# Reading an antibody interface with a WGR domain-containing protein

The target, a Thiotrichaceae WGR domain-containing protein or possibly one domain of it: MIKIWINKKTRRHYTAHFQEDLLGDLILVQSWGSLDSGVGRIQKRLMQNKREGFLAVEAISRTRKKHKYTLINKEAKSGQ

The starting antibody Fv: VH: EVQLVESGGGLVQPGGSLRLSCAASGFTLKPFDIHWVRQAPGKGLEWVAVVLPRFDITNYADSVKGRFTISADTSKNTAYLQMNSLRAEDTAVYYCSREGRSTPGAFAYWGQGTLVTVSS VL: DIQMTQSPSSLSASVGDRVTITCRASQDIDDDLAWYQQKPGKAPKLLIYSADSLQSGVPSRFSGSRSGTDFTLTISSLQPEDFATYYCQQSYDSLFATTFGQGTKVEIK

Here is the predicted structure of the unmutated complex.
């Protein structure tokens, strides 16, 4: 699962996805920055379980909508 | 200076295929969404497709879904429109376009267009 | 999907006239509307973005306004070079799809 939000007026992006580390722990990876630069900021957070991960993504989604970001990928079927 | 130059238009039979190119200069393609907009002779503007090269995300008008594929090659600073299963109603001038940095959603830059004619 | 209904389809006016073209959206599109001018054989030219903001290099006789889902392009004093077809365009769609109105042809008498 990967979610990508864009604010086209400010030209900024925000992404959230999950990884598993080598120990099988669930990691929420968030990144954000300007669309006009290749390098953004990255934050990784350890999740206690899948439920915590889901709630974290829901909270991110509400914050992005409040800041006028638009979700641009509604399906994560491939690594497009 | 921002420029977009379309190429690859021509005469093609119904059911045929054609690939259009949109060569970008004066800016790096990757951070910008690139659109194709077409105009049938004597008719209005019709949006066709978009690619967001940075994220490899695409979207299409219903009239072309399943037949057209938009893509971008950031190493060549060029977007493409692969058109398959062409029909007479696809006959149009095809433009590529880009929004301005200060004009989100609005196309400040257009190419000159390339004519596609689908006829027996 | 979002429909844009543009009116009139065509009009004739004299140099110096005030010209008004209207575009109605089938739903709320905020101010995510642009106006374009197109002359025969040429690509469209952006006139107005964000409903009422004038694009750089566009004469001040062009203006845009919004009332709910009704958007208006006004030419305050029509000039001979304003012979063209005008299109509105919504950019509200969350997946970057966009829709144009069907166009308004402006003819000078």
């Amino acid at each position: 699962m990967i979610k990508i939000w864009i604010n086209k007026k400010t030209r900024r992006h925000y992404t959230a996805h999950f990884q598993e580390d080598l120990l099988g722990d669930l990691i929420l990876v968030q990144s954000w920055g300007s669309l006009d630069s290749g390098v953004g900021r990255i934050q990784k957070r350890l999740m206690q379980n899948k439920r915590e991960g889901f709630l974290a993504v829901e909270a991110i989604s509400r914050t992005r909508k409040k800041h006028k970001y638009t979700l641009i990928n509604k399906e994560a079927k491939s690594g497009q | 200076e921002v420029q977009l130059v379309e190429s690859g238009g021509g005469l093609v039979q119904p059911g045929g295929s054609l690939r259009l190119s949109c060569a970008a200069s004066g800016f790096t393609l990757k951070p910008f969404d690139i659109h194709w907009v077409r105009q049938a002779p004597g008719k209005g503007l019709e949006w066709v497709a978009v690619v967001l090269p940075r994220f490899d995300i695409t979207n299409y008008a219903d009239s072309v879904k399943g037949r057209f594929t938009i893509s971008a090659d950031t190493s060549k600073n060029t977007a493409y429109l692969q058109m398959n299963s062409l029909r007479a109603e696809d006959t149009a001038v095809y433009y590529c376009s880009r929004e301005g940095r200060s004009t989100p959603g609005a196309f400040a830059y257009w190419g000159q267009g390339t004519l596609v004619t689908v006829s027996s | 999907d979002i429909q844009m209904t543009q009116s009139p389809s065509s009009l004739s006016a004299s140099v110096g006239d005030r010209v008004t073209i209207t575009c109605r959206a089938s739903q709320d599109i905020d101010d995510d509307l642009a106006w374009y001018q197109q002359k025969p054989g040429k690509a469209p030219k952006l006139l107005i973005y964000s409903a009422d903001s004038l694009q750089s290099g566009v004469p001040s006789r062009f203006s845009g306004s919004r009332s709910g889902t009704d958007f208006t392009l006004t030419i305050s004093s029509l000039q001979p070079e304003d012979f063209a077809t005008y299109y509105c365009q919504q950019s509200y769609d969350s997946l970057f799809a966009t829709t144009f109105g069907q166009g308004t042809k402006v003819e000078i008498k």

The site spans target strand residues I4, I6, R11, H13, T15 and S34, together with loop residues K8, K9, L35 to G38 and T70 to K74. It mixes hydrophobic side chains with polar and charged ones.

Binder residues always carry VH or VL here, and residues without either belong to the target. Numbering runs sequentially along each chain and follows no antibody scheme. All structures and outcomes below are model predictions, and none is an experimental measurement. Each trial is compared with the baseline, the best design up to that point.

## Trial 1

Would you expect VH P31->N, in CDR-H1, to help this binder engage the target?

Yes, it is predicted to help, and the swap enters the baseline. VH N31 keeps the proline's backbone hydrogen bond to R11 and adds packing against L35 and D36. That added contact seems to outweigh the losses elsewhere: the hydrogen bonds from VH R54 to H13 and the S34 backbone, and the salt bridge from VL D32 to K9.

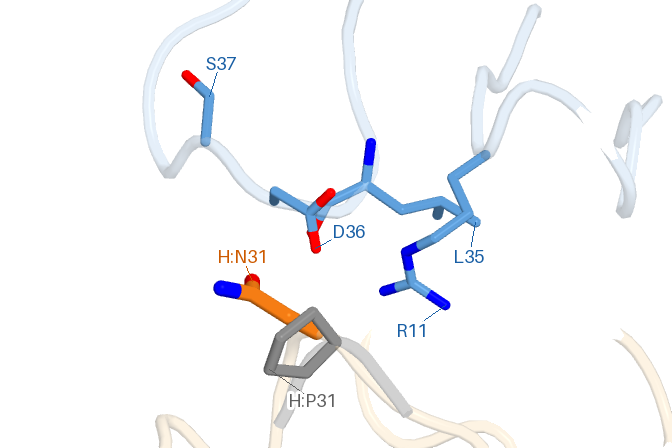
VH P31->N beside target R11, L35 and D36, with the old side chain gray, the new one orange and target residues blue. Only one of the repeated predictions is pictured each time, with dashes for its possible hydrogen bonds; the text follows the consensus of the predictions, so the two can differ.

## Trial 2

Would a variant with VH F55->H in CDR-H2 and VL F96->Y in CDR-L3 be expected to bind less well than the baseline?

Yes, far weaker binding is predicted, so the baseline stands. VH F55 lies against I4, I6, H13, L35 and I72, while VL F96 meets K8 and I72. The variant cannot be placed reliably on the target. A polar histidine plausibly suits that largely hydrophobic patch poorly, although the two swaps are not separated.

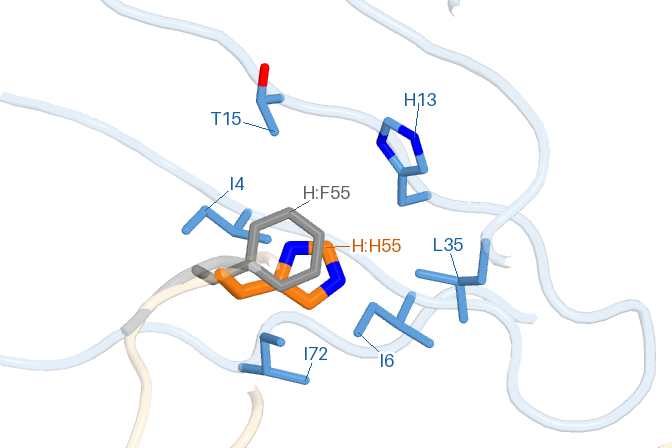
VH F55->H, with the variant laid onto the earlier pose, among target I4, I6, H13, L35 and I72.

## Trial 3

True or false: with VH N31->W and the CDR-H3 swap VH E99->Q, the binder is no longer expected to bind as well as the baseline.

True, it is predicted to bind less well, and neither swap is kept. In the baseline, VH N31 fits beside R11, L35 and D36, and VH E99 forms a salt bridge with R11. The swaps add bulk and remove a charge, but without a dependable pose the cause stays open.

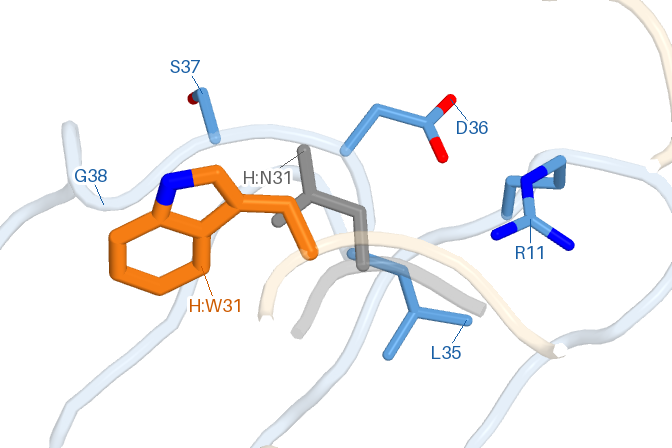
VH N31->W near target R11, L35, D36 and S37.

## Trial 4

Does pairing VH F32->W in CDR-H1 with VH P104->N in CDR-H3 improve predicted binding, or is it a liability?

It is a predicted liability, and the baseline is unchanged. VH F32 rests on R11, and VH P104 on K8 and K9. The new contacts are uncertain, but a larger ring may fit poorly, or losing proline may loosen the loop.

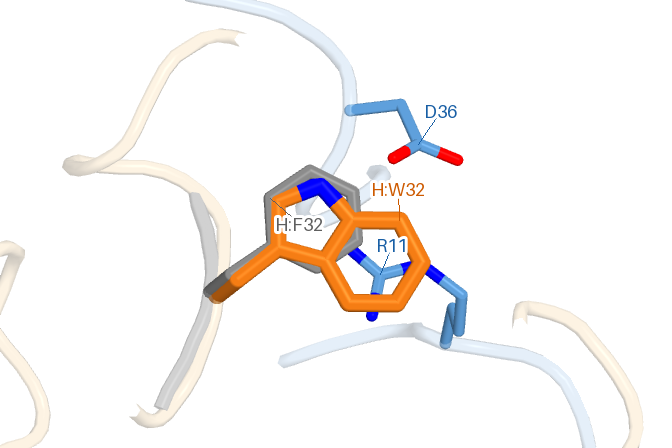
VH F32->W next to target R11 and D36.

## Trial 5

Is a variant with VH T58->D in CDR-H2 and VH R101->H in CDR-H3 expected to gain or lose affinity?

Likely neither: predicted affinity holds, and the swaps are not adopted. VH H101 replaces the arginine's salt bridge to D36 with a hydrogen bond and packs against both R11 and D36, perhaps an even trade. VH position 58 only grazes the target with either side chain.

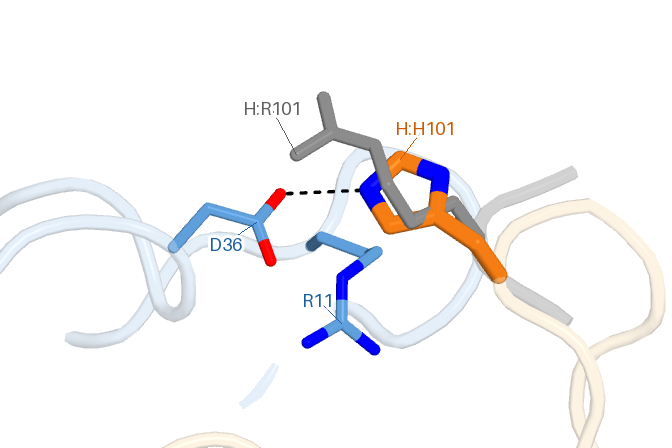
VH R101->H with target R11 and D36.

## Trial 6

Would you expect VH L52->W in CDR-H2, together with VH E99->S, to help engagement?

No, the pair is predicted to hinder it severely and is dropped. VH L52 only brushes I6 and I72, and serine cannot reproduce the salt bridge from VH E99 to R11. Tryptophan may be too large for the space, though no trustworthy pose is available to show it.

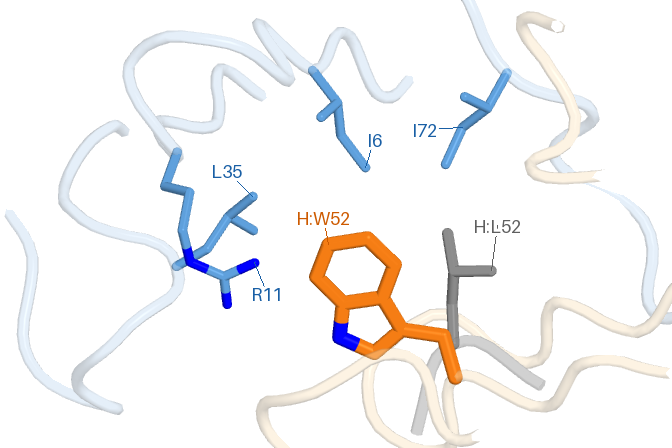
VH L52->W near target I6, R11, L35 and I72.

## Trial 7

Would weaker binding be expected with VH D56->N in CDR-H2 and VL F96->Y?

No, better binding is predicted, and both swaps join the baseline. VL Y96 packs against K8 and I72 just as phenylalanine does, and VH position 56 makes no lasting contact before or after, so the contacts do not explain the gain. The result does cast suspicion on VH F55->H for the loss in trial 2.

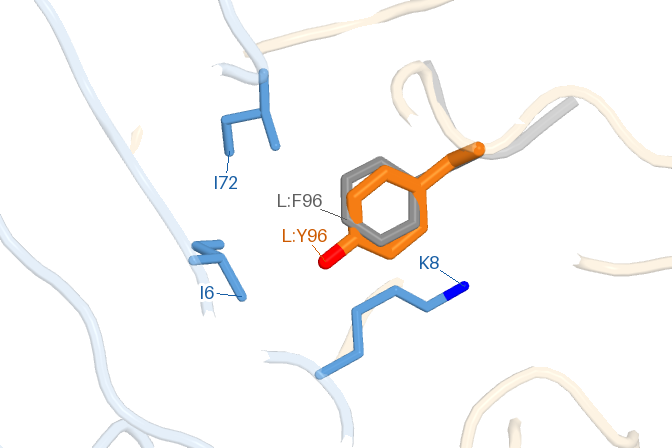
VL F96->Y beside target I6, K8 and I72.

## Trial 8

True or false: with VH F55->W and the CDR-L3 swap VL L95->Y, predicted binding falls below the baseline.

False, predicted binding improves, and both swaps are carried forward. VH W55 retains I4, I6, H13 and L35 and also reaches T15 and I72. VL Y95 extends the leucine's contact with I72 to N73 and K74, while VL S94 loses its packing against T70. Larger aromatic rings plausibly cover more of this surface, but neither swap can take sole credit.

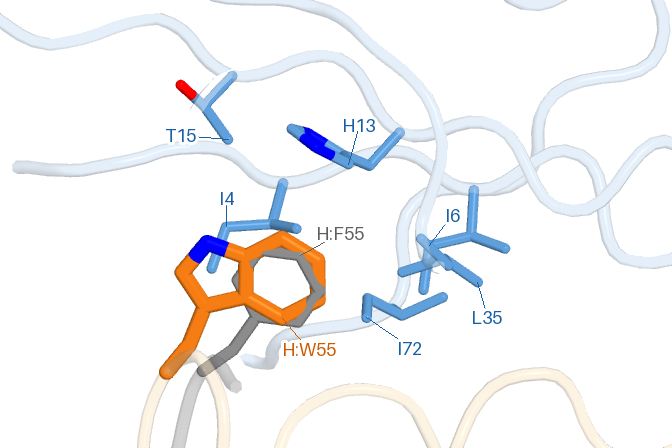
VH F55->W among target I4, I6, H13, T15, L35 and I72.

## Trial 9

Does VH E99->P with VL S94->D in CDR-L3 improve predicted binding, or is it a liability?

Neither: the pair is neutral in the prediction, and the baseline stays. Proline gives up the R11 salt bridge, and VL position 94 remains at the fringe of the interface. Elsewhere, new hydrogen bonds to K8, L71 and K74 may offset contacts lost at T15, D36 and S37. A charge at VH position 99 appears dispensable.

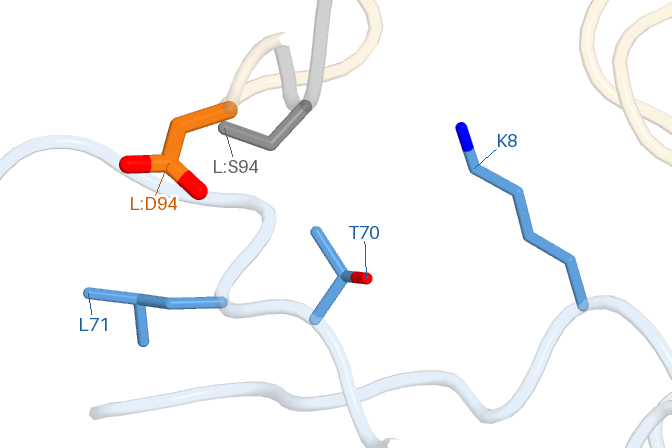
VL S94->D near target K8, T70 and L71.

## Trial 10

Is a variant with VH N31->S and VL Y96->R predicted to gain or lose affinity?

It is expected to lose affinity and is set aside. VH S31 keeps the backbone bond to R11 and adds a hydrogen bond to the L35 backbone, but no longer packs against L35 and D36. VL R96 leaves the tyrosine's partners, K8 and I72, for the positively charged K74, and VL Y95 loses N73 and K74. Lost packing and charge repulsion could each contribute, despite some contacts gained elsewhere.

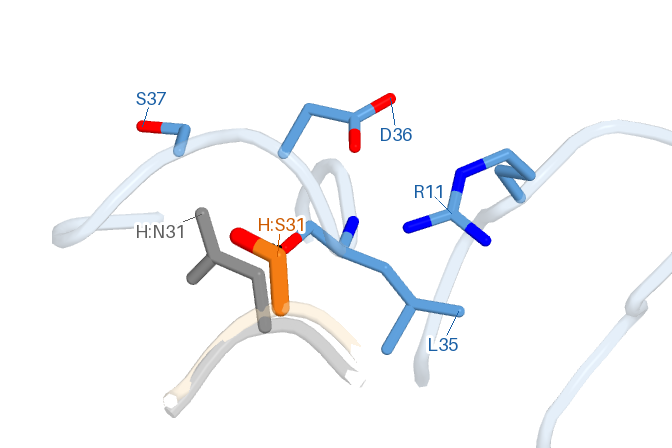
VH N31->S beside target R11, L35 and D36.

## Trial 11

Would you expect VH R54->F in CDR-H2 and VL Y95->F to help the binder engage the target?

No, they are predicted to hinder engagement greatly, and neither is kept. VH R54 donates hydrogen bonds to the backbone of L35 and S37, whereas phenylalanine has no side-chain donor and merely skims H13 and L35. VH N31 also loses its packing against D36. Since VL F95 preserves the tyrosine's contacts, the missing arginine is the likelier cause.

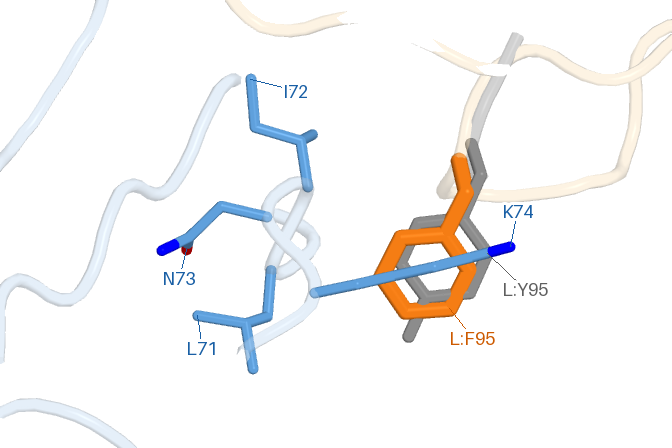
VL Y95->F alongside target I72, N73 and K74.

## Trial 12

Would a variant with VH F32->Q and VH W55->V be expected to bind less well than the baseline?

Yes, much weaker binding is predicted, and the baseline holds. VH Q32 lacks the ring's contact with R11. VH V55 reaches only H13 and L35, giving up I4, I6, T15 and I72. Valine is hydrophobic but probably too short to span this patch, though the loss of either ring could matter.

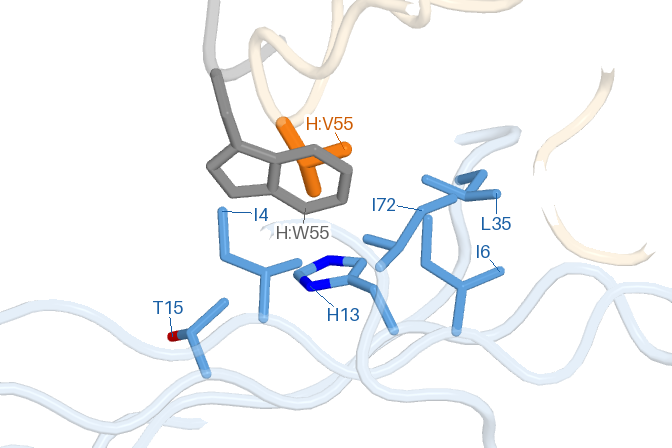
VH W55->V among target I4, I6, H13, T15, L35 and I72.

## Trial 13

True or false: with VH I57->V in CDR-H2 and VH E99->I, the binder is no longer expected to match the baseline.

False, it is predicted to bind better and becomes the baseline. VH V57 keeps N73 but releases I4 and I72, VH I99 trades the R11 salt bridge for a glancing contact, and VH L52 now settles against I72. These contacts do not readily explain the gain, but they again suggest that this salt bridge is unnecessary.

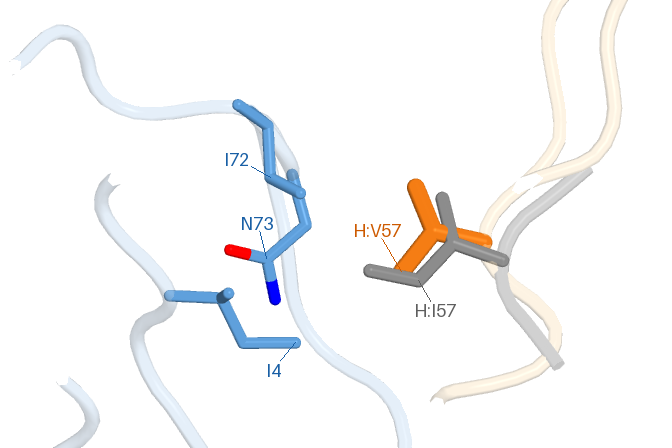
VH I57->V near target I4, I72 and N73.

## Trial 14

Does VH W55->F with VL Y92->K in CDR-L3 improve predicted binding, or is it a liability?

Neither: computed binding is about the same, so the baseline is retained. VH F55 loses T15 and I72 but still covers I4, I6, H13 and L35, which may be the essential part of the patch. VL position 92 has no consistent target contact in either design.

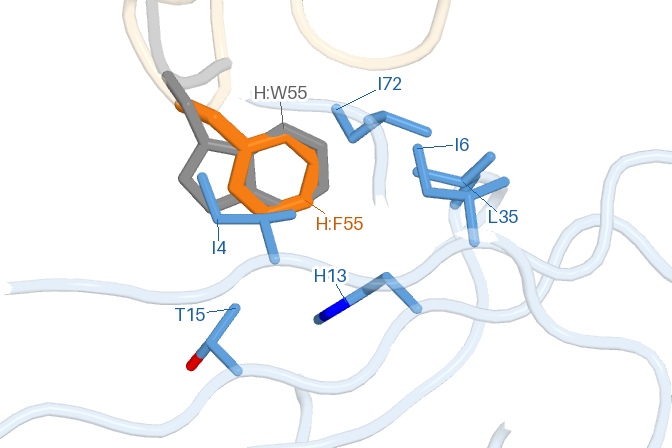
VH W55->F with target I4, I6, H13, T15, L35 and I72.

## Trial 15

Is a variant with VH R54->Y and the CDR-L3 swap VL S91->D expected to gain or lose affinity?

A large loss is predicted, and both swaps are discarded. VH Y54 loses the arginine's packing and hydrogen bond at L35, and VH N31 slips off L35 too. VL D91 lacks the serine's backbone hydrogen bond to K8 and hardly meets that lysine despite their opposite charges. Alongside trial 11, this suggests that an aromatic ring cannot stand in for VH R54.

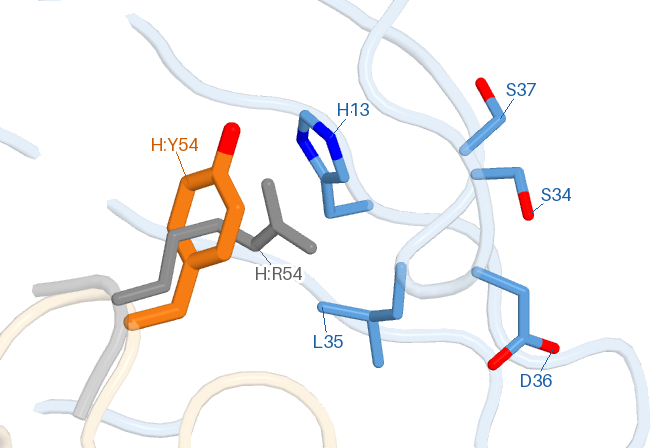
VH R54->Y near target H13, S34, L35 and S37.

## Trial 16

Would you expect VL Y95->L and VL Y96->L to help engagement?

No, they are predicted to hinder it, and the tyrosines stay. VL Y95 spans L71 to K74, where leucine reaches only I72. VL Y96 lies against I6, K8 and I72, where leucine just grazes K8. The breadth of the rings seems to matter more than hydrophobicity alone.

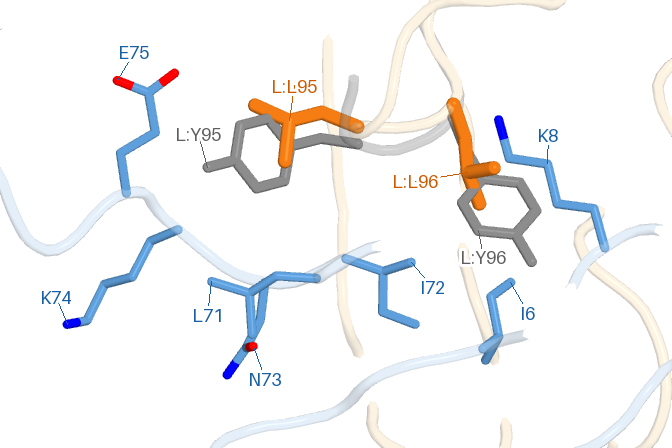
VL Y95->L and VL Y96->L beside target I6, K8 and L71 to K74.

## Trial 17

Would weaker binding be expected with VL S94->P and VL A97->G, both in CDR-L3?

No, better binding is predicted, and both swaps are kept. VL P94 packs against K8, where serine has no stable contact, while VL position 97 stays off the target. K8 also gains a salt bridge from VL D32 and a hydrogen bond from the VL Y92 backbone, though it loses VL Y96. VL Y95 exchanges N73 and K74 for I6. Proline restricts a backbone and glycine frees it, so together they may reshape the loop around K8.

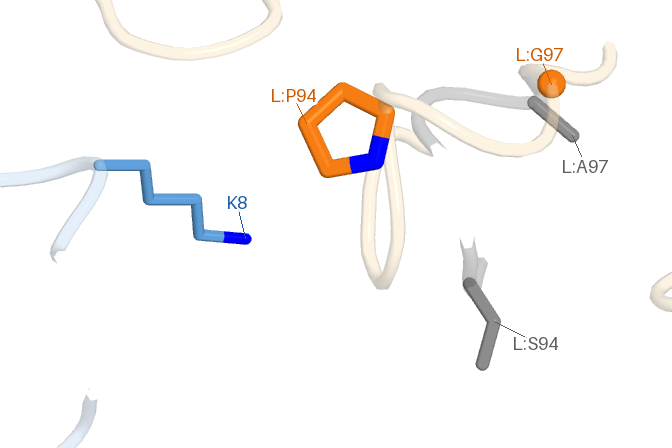
VL S94->P and VL A97->G near target K8, with the old binder laid onto the new pose.

## What this target wants from a binder

The best design overall comes from trial 17: VH: EVQLVESGGGLVQPGGSLRLSCAASGFTLKNFDIHWVRQAPGKGLEWVAVVLPRWNVTNYADSVKGRFTISADTSKNTAYLQMNSLRAEDTAVYYCSRIGRSTPGAFAYWGQGTLVTVSS VL: DIQMTQSPSSLSASVGDRVTITCRASQDIDDDLAWYQQKPGKAPKLLIYSADSLQSGVPSRFSGSRSGTDFTLTISSLQPEDFATYYCQQSYDPYYGTTFGQGTKVEIK

It carries VH P31->N, F55->W, D56->N, I57->V and E99->I, with VL S94->P, L95->Y, F96->Y and A97->G. It is predicted to bind far better than the starting design, and its interface is modelled with confidence.

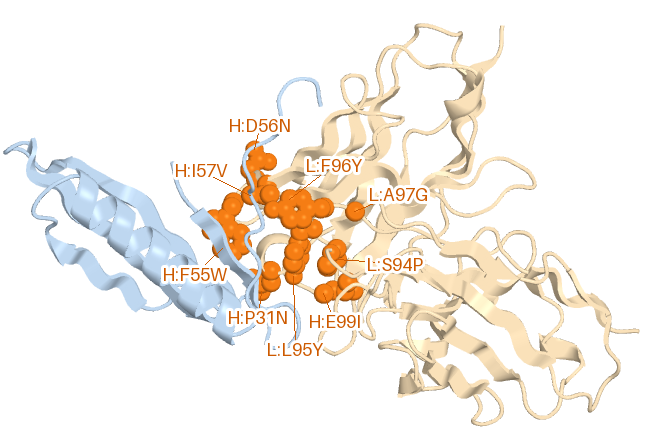
The whole final complex, with the target pale blue, the binder pale orange and side chains that differ from the start as orange spheres.

Most swaps come in pairs, so preferences at single positions are inferences. In VH, the predictions favor tryptophan or phenylalanine at position 55, over the target's I4, I6, H13 and L35. They also favor VH R54, which hydrogen-bonds to the backbone of L35 and S37, and VH N31, which packs against L35 and D36. VH F32 on R11 and VH P104 on K8 and K9 look worth keeping, whereas VH position 99 needs no charge.

In VL, the predictions favor tyrosines at positions 95 and 96. In the final model, VL Y95 covers I6, K8 and I72, and VL Y96 hydrogen-bonds to the backbone from L71 to K74. The favored arrangement also surrounds K8 with the acidic VL D32, the ring of VL P94 and the backbones of VL S91 and VL Y92.

The predictions disfavor designs with an aromatic ring at VH position 54, a small or polar residue at VH position 55, or tryptophan at VH position 31, 32 or 52. They also argue against replacing VL Y95 and VL Y96 with leucines, or placing a positive charge at VL position 96, next to the target's K74.